Designing a minibinder for shikimate kinase

The target is shikimate kinase from Flavobacteriales, an enzyme of the pathway that leads to aromatic amino acids. Its site is a largely helical surface bordered by a strand and loops.

Target sequence: MPTVKPLALIGPMGCGKSTIGHLIAEKLQWPWVDLDLWIEQHEQKPIREIFADNGEPYFRHLEEENIKLWMEQAPLVISLGGGAPCDANRWALLKEHFFTIYLKADPEVLIGRLANQREARPLIAQGDDWKDRFRDLLRERERYYTQADWILETGSATREETAEHILEHVLHH

Starting binder, 77 residues: RYIMYLNKRFIKRLLKLSRRRLGDDVSDEELALASIFLIATIILRGSGSNGSYSFTAEIIYDDDGDIEQIIITFKKN

At the site, the target presents hydrophobic P31, W38, L69 and W70 among polar residues such as H22, Q41, H42, E43, E65, E72 and Q73. The binder faces them with its first strand and two helices. Every structure here is computed, and each effect on binding comes from a calculated interface score rather than an experiment. Mutations are always in the binder, and each mutant is built on and compared with the running best, initially the starting binder.

1. What does Y5T/F10V/G46Q do to the starting binder? Prediction: computed binding goes down. Binder F10 lay against target L69, W70 and Q73, whereas valine only grazes L69 and E72. Binder Q46 reaches target W32, L37 and D34 but gives up glycine's backbone hydrogen bond to H22. Binder T5 keeps its backbone bond to target Q73, so the other mutations are the likelier causes.

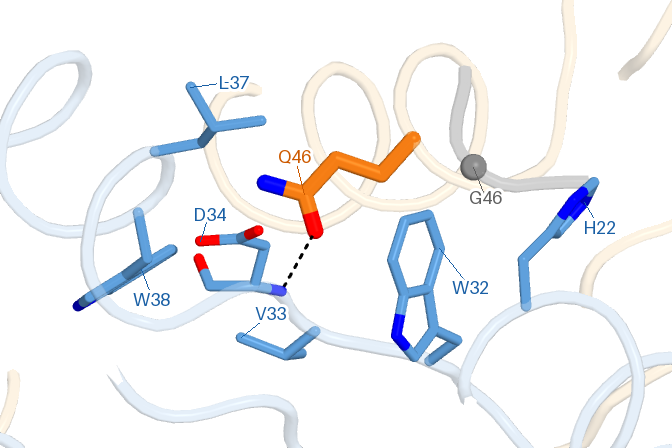
Binder G46Q near target H22, W32, D34 and L37, with the old residue gray, the new one orange and the target's residues blue. In every panel, a dashed line is a polar contact in that particular model; the text goes by what most predictions agree on, which may be fewer bonds.

2. How does Y2Q/M4W/R13V compare? Prediction: it is inferior by the score. Binder Q2 loses tyrosine's contact with target P31, W4 trades target W70 and Q73 for P75, and V13 keeps target L69 but not K68. The binder shifts, forming polar contacts elsewhere while G46 loses its bond to target H22. Tryptophan may fit poorly where flexible methionine sat.

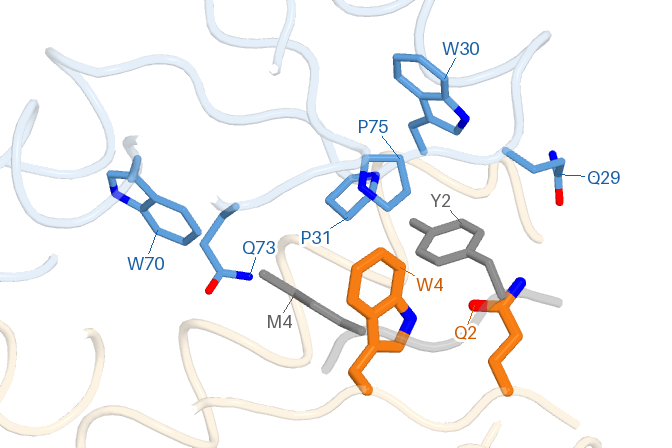
Binder M4W and Y2Q with target P31, W70, Q73 and P75.

3. What follows from Y5E/L14V/L17H in the first strand and helix? Prediction: the modelled interface deteriorates sharply. Binder L14 bridged target W38 and L69, but the shorter valine reaches only L69. Binder H17 leaves target E65 and L69 for H42, while E5 retains the backbone bond to target Q73. Thinner hydrophobic cover over these target residues is a plausible cause.

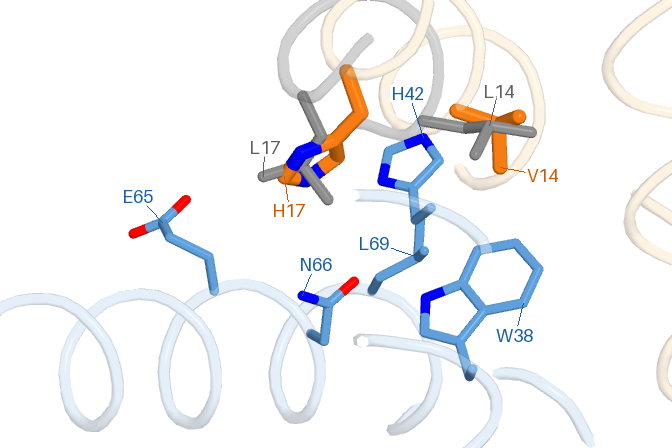
Binder L17H and L14V with target W38, H42, E65 and L69.

4. Where does M4L/I42V leave the design? Prediction: computed binding is essentially unchanged, and the running best stays. Binder L4 keeps target Q73 but loses P31 and W70. On the second helix, binder V42 holds target W38 and Q41 and adds L37. Both mutations may be tolerated, or a loss and a gain may cancel.

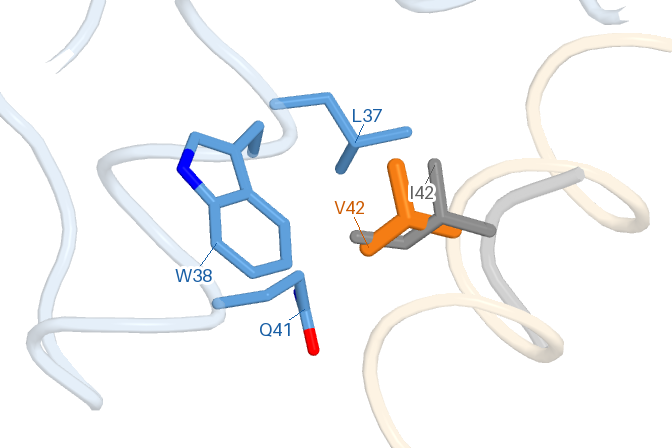
Binder I42V with target L37, W38 and Q41.

5. What happens with the charged pair L6K/S47D? Prediction: the calculation strongly disfavors it. Binder K6 forms a hydrogen bond to target Q73, which leucine only brushed. Binder D47 stays marginal to target H22 and comes near E26. Repulsion between the two acids is possible, but the contacts do not explain so large a drop.

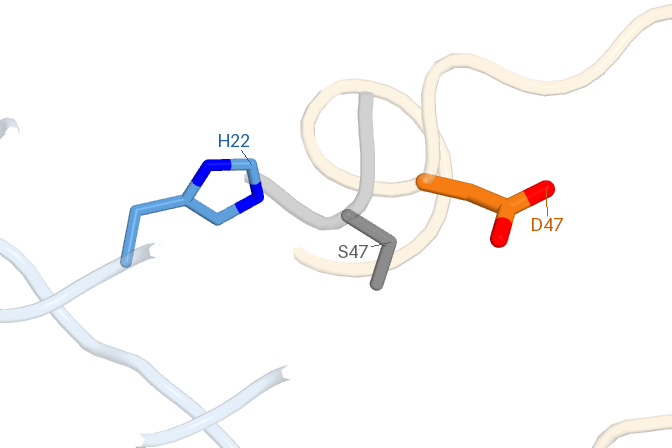
Binder S47D beside target H22.

6. How does the calculation treat L17F/S47A? Prediction: the mutant is disfavored. Binder F17 keeps target E65 and adds H42, L62 and N66, but loses leucine's contact with L69. Binder A47, like serine, hardly meets target H22. Touching more residues need not help, and the ring may suit this partly polar patch less well.

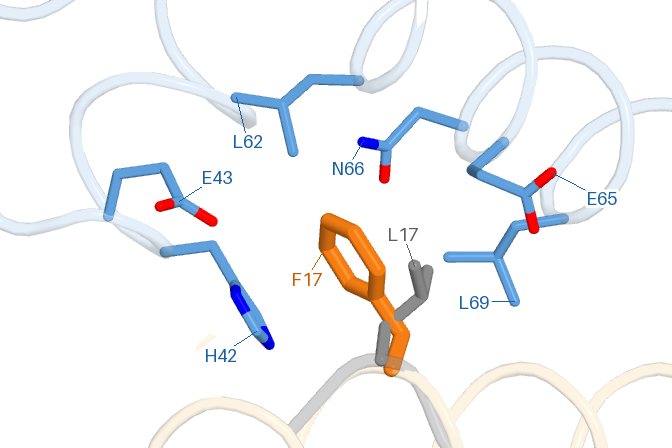
Binder L17F with target H42, L62, E65, N66 and L69.

7. What is the effect of Y2W/R9H/L17S? Prediction: computed binding falls. Binder W2 leaves target P31 and only skims Q29. Binder H9, shorter than arginine and mostly uncharged, loses the salt bridge to target E72, and little S17 no longer covers target E65 or L69. Any of these losses could contribute.

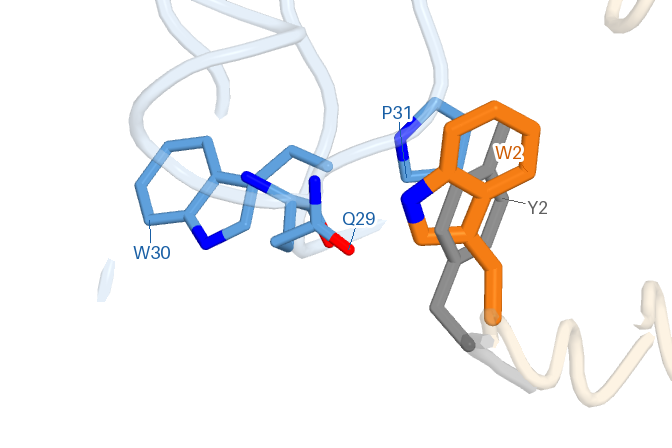
Binder Y2W with target Q29, W30 and P31.

8. And if L17F comes with a different partner, as Y2D/L17F? Prediction: this mutant is inferior by the score. Binder D2 gives up target P31 for a faint contact with Q29, and F17 again exchanges target L69 for H42, L62 and N66. The repeated result casts suspicion on phenylalanine, although it is never tested alone.

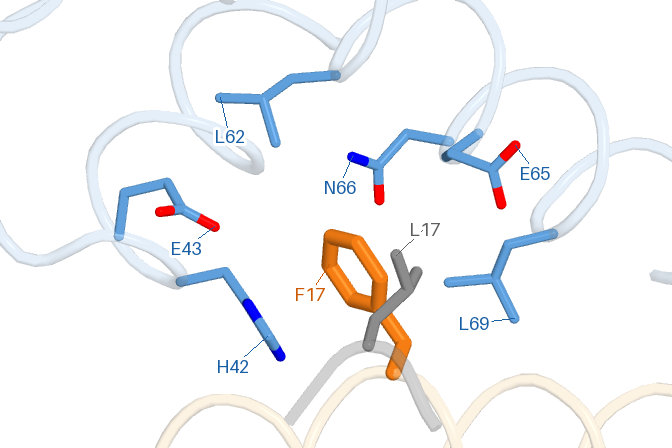
Binder L17F among target H42, L62, E65, N66 and L69.

9. What does L6Y/L38T bring? Prediction: the modelled interface deteriorates. Binder Y6 settles against target Q73, while binder M4 loses that contact. On the second helix, binder T38 keeps target W38 and Q41 but lets go of H42. A hydroxyl may be a poor substitute for hydrocarbon beside these rings.

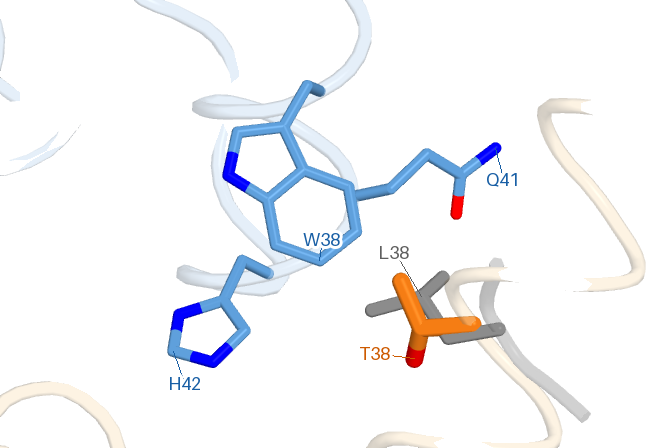
Binder L38T with target W38, Q41 and H42.

10. How does R9K/L38F/G46L fare? Prediction: it is disfavored by the calculation. Binder K9 preserves the salt bridge to target E72 but not arginine's close packing, and F38 meets the same target residues as leucine. Binder L46 reaches target W32 and L37, losing the backbone bond to H22 as glutamine did. A new hydrogen bond from binder R45 to target Q41 apparently does not compensate.

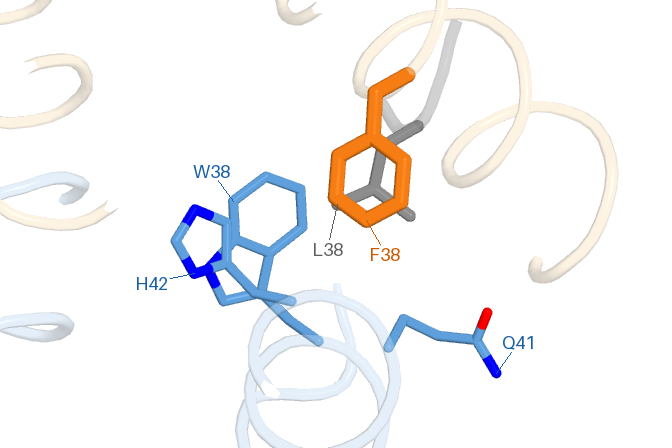
Binder L38F with target W38, Q41 and H42.

11. What becomes of the complex with L6S/F10E/R21N? Prediction: computed binding goes down steeply. No reliable placement of the binder emerges, so new contacts cannot be read. Binder L6 was peripheral, R21 bonded to the backbone of target H42, and F10 covered target L69 and W70. Putting a charge on that hydrophobic patch is the most suspect change.

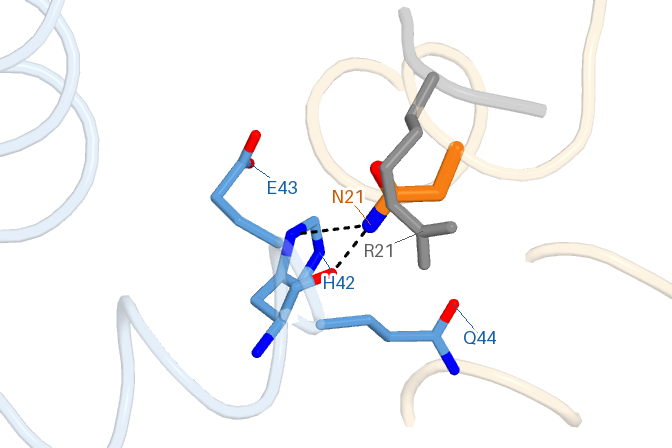
Binder R21N near target H42, E43 and Q44.

12. What about L14Q/S18H/I42W, which alters both helices? Prediction: it is far inferior by the score, and the binder's position is again uncertain. Binder L14 and I42 both rested on target W38, and S18 hydrogen-bonded to target H42. Polar glutamine and two bulky rings could disrupt that close fit, but this is inferred from the old contacts alone.

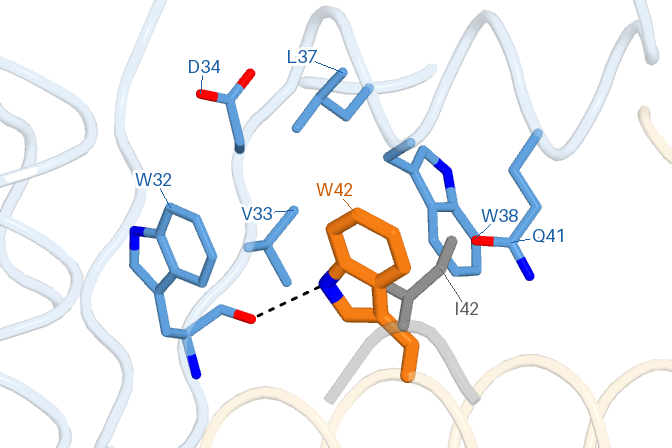
Binder I42W near target L37, W38 and Q41.

13. What do three valines, R21V/L38V/I42V, do? Prediction: the modelled interface improves, and this mutant becomes the running best. Binder V21 loses the backbone bond to target H42 but stays against E43. Binder V38 keeps target W38, Q41 and H42, V42 adds target L37, and R20 gains a hydrogen bond to target Y58. Smaller hydrophobic side chains may let the helices seat better, though no single valine can be credited.

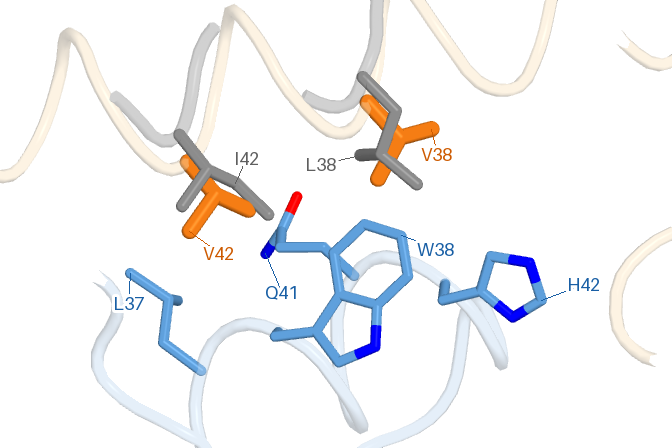
Binder I42V and L38V with target L37, W38, Q41 and H42.

14. With those valines in place, what does R1M/I39T do? Prediction: computed binding goes down. Binder position 1 only grazes target Q29 either way. Binder T39 keeps target W38 but loses W70, and V42 slips off target L37. Threonine's polarity may be unwelcome beside the target's tryptophans.

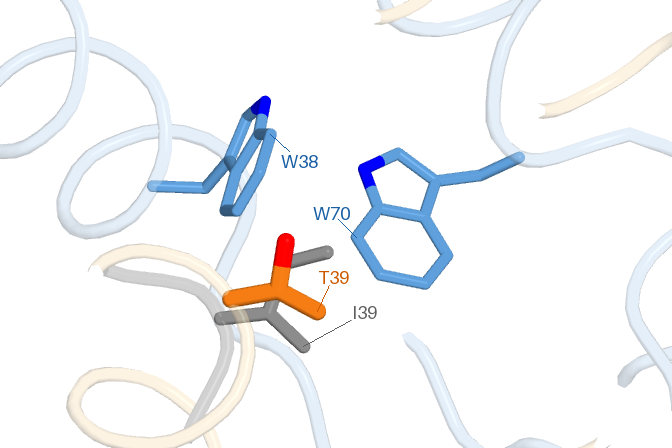
Binder I39T with target W38 and W70.

15. How is Y5W/L14A/S47P judged? Prediction: the calculation heavily disfavors it. Binder A14 loses target W38 and scarcely reaches L69, probably leaving a gap. Binder P47 meets target H22 and W32, but neighboring G46 loses its bond to H22, perhaps because proline distorts the helix end. Binder W5 keeps the backbone bond to target Q73.

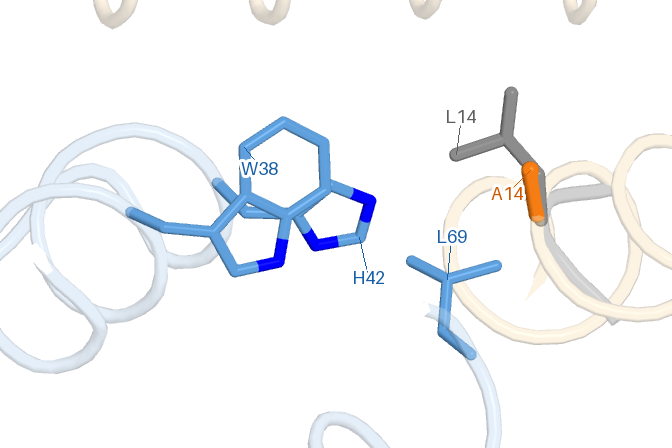
Binder L14A with target W38, H42 and L69.

16. What comes of I39V/S47M? Prediction: it is superior by the score, and both mutations join the running best. Binder V39 keeps target W38 and loses W70, while M47 remains marginal to target H22. Binder F10 gains target E72 and R45 bonds to target Q41, though V42 loses target L37 and R13 loses a bond to the backbone of target K68. Since threonine at 39 also lost W70, hydrophobic character may matter more than reach, but the contacts do not clearly explain the gain.

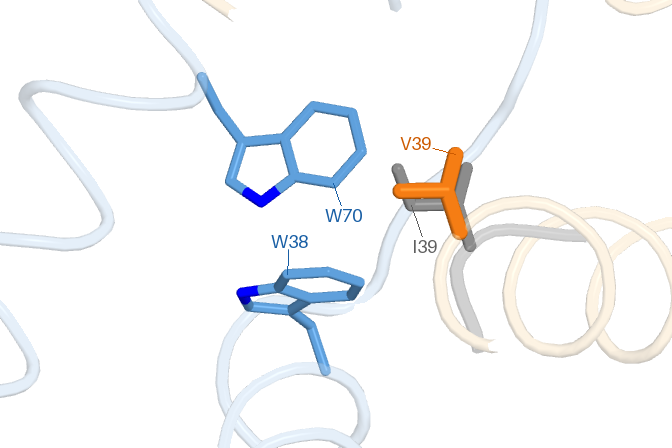
Binder I39V with target W38 and W70.

17. Which way does R13E/G46H/G48T move things? Prediction: the modelled interface deteriorates. Binder R13 lay along target K68 and L69, whereas glutamate only brushes L69. Binder H46 keeps the bond to target H22 and adds W32, while T48 makes no lasting contact. Binder R9 gains bonds to the target backbone, but R9 and F10 stop packing against target E72, and R20 loses its salt bridge to target E43. Added negative charge may suit this acid-rich face poorly.

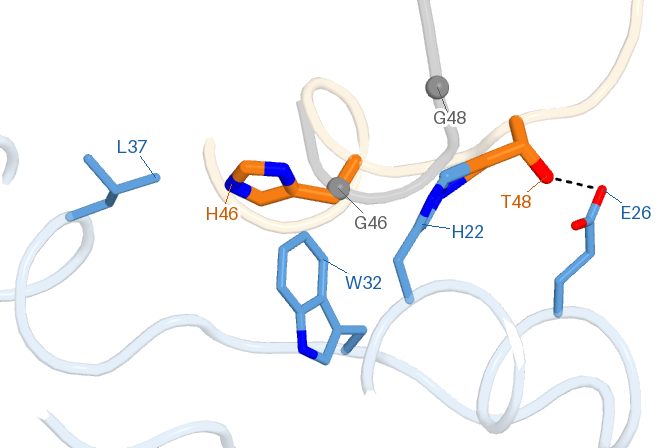
Binder G46H and G48T with target H22, E26, W32 and L37.

18. What results from R13F/L14M/R20G on the first helix? Prediction: computed binding drops sharply. Binder F13 keeps target K68 and L69 and adds E65, but M14 loses target W38 and only skims H42 and L69. Binder G20 forfeits the salt bridge to target E43 and the hydrogen bond to Y58, and glycine may also loosen the helix. Binder V21 leaves target E43, and R9 and F10 no longer lie against target E72.

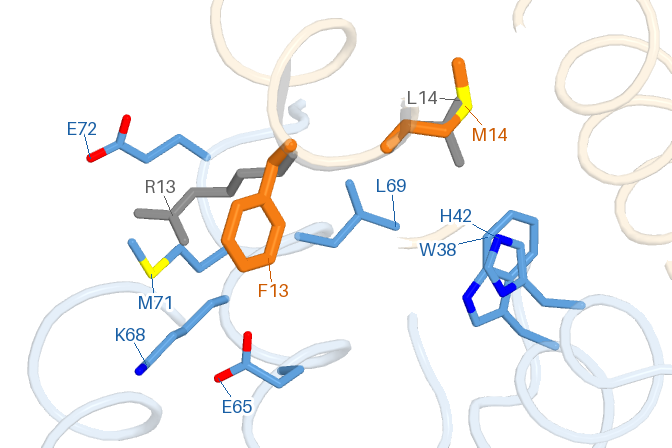
Binder R13F and L14M with target W38, H42, E65, K68 and L69.

The overall best is mutant 16, which carries R21V/L38V/I39V/I42V/S47M. It is far superior to the starting binder by the score, and its interface is predicted with confidence.

Final sequence: RYIMYLNKRFIKRLLKLSRRVLGDDVSDEELALASIFVVATVILRGMGSNGSYSFTAEIIYDDDGDIEQIIITFKKN

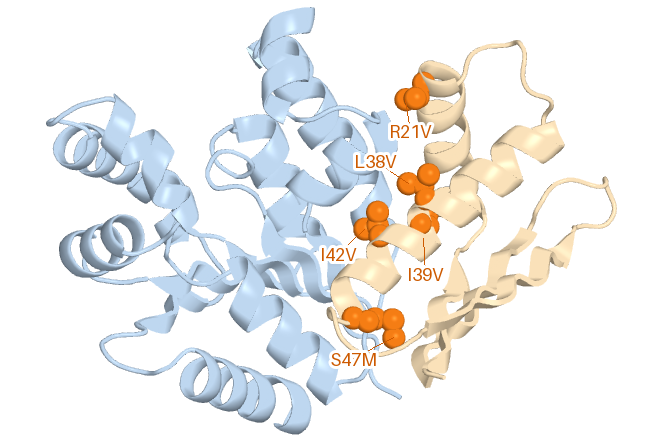
The whole final complex, with the target pale blue, the binder pale orange and the side chains that differ from the start as orange spheres.

What does this target want from a binder? Because the mutations came in groups, each preference is an inference. The predictions favor hydrophobic cover over target W38, L69 and W70, supplied by binder F10, L14 and L17. Leucine at 14 stands out, since every mutant replacing it suffers a large computed loss. On the binder's second helix, they favor compact valines at 38, 39 and 42 against target W38, together with V21 on the first helix and M47 at the edge.

Around that core, the favored design keeps binder R9 paired with target E72, R13 along target K68 and L69, and R20 bonded to target E43 and Y58. Binder S18 and R45 hydrogen-bond to target H42 and Q41, and binder M4 and I43 cover target P31. Binder positions 5 and 46 bond through their backbones to target Q73 and H22, with glycine preferred at 46 over every replacement tried.

The predictions argue against polar residues at binder positions 10, 14, 17, 38 and 39, bulky rings at 17, 38 and 42, acids at 13 or 47, and proline at 47. They favor a close hydrophobic fit ringed by arginines over side chains that simply touch more of the target.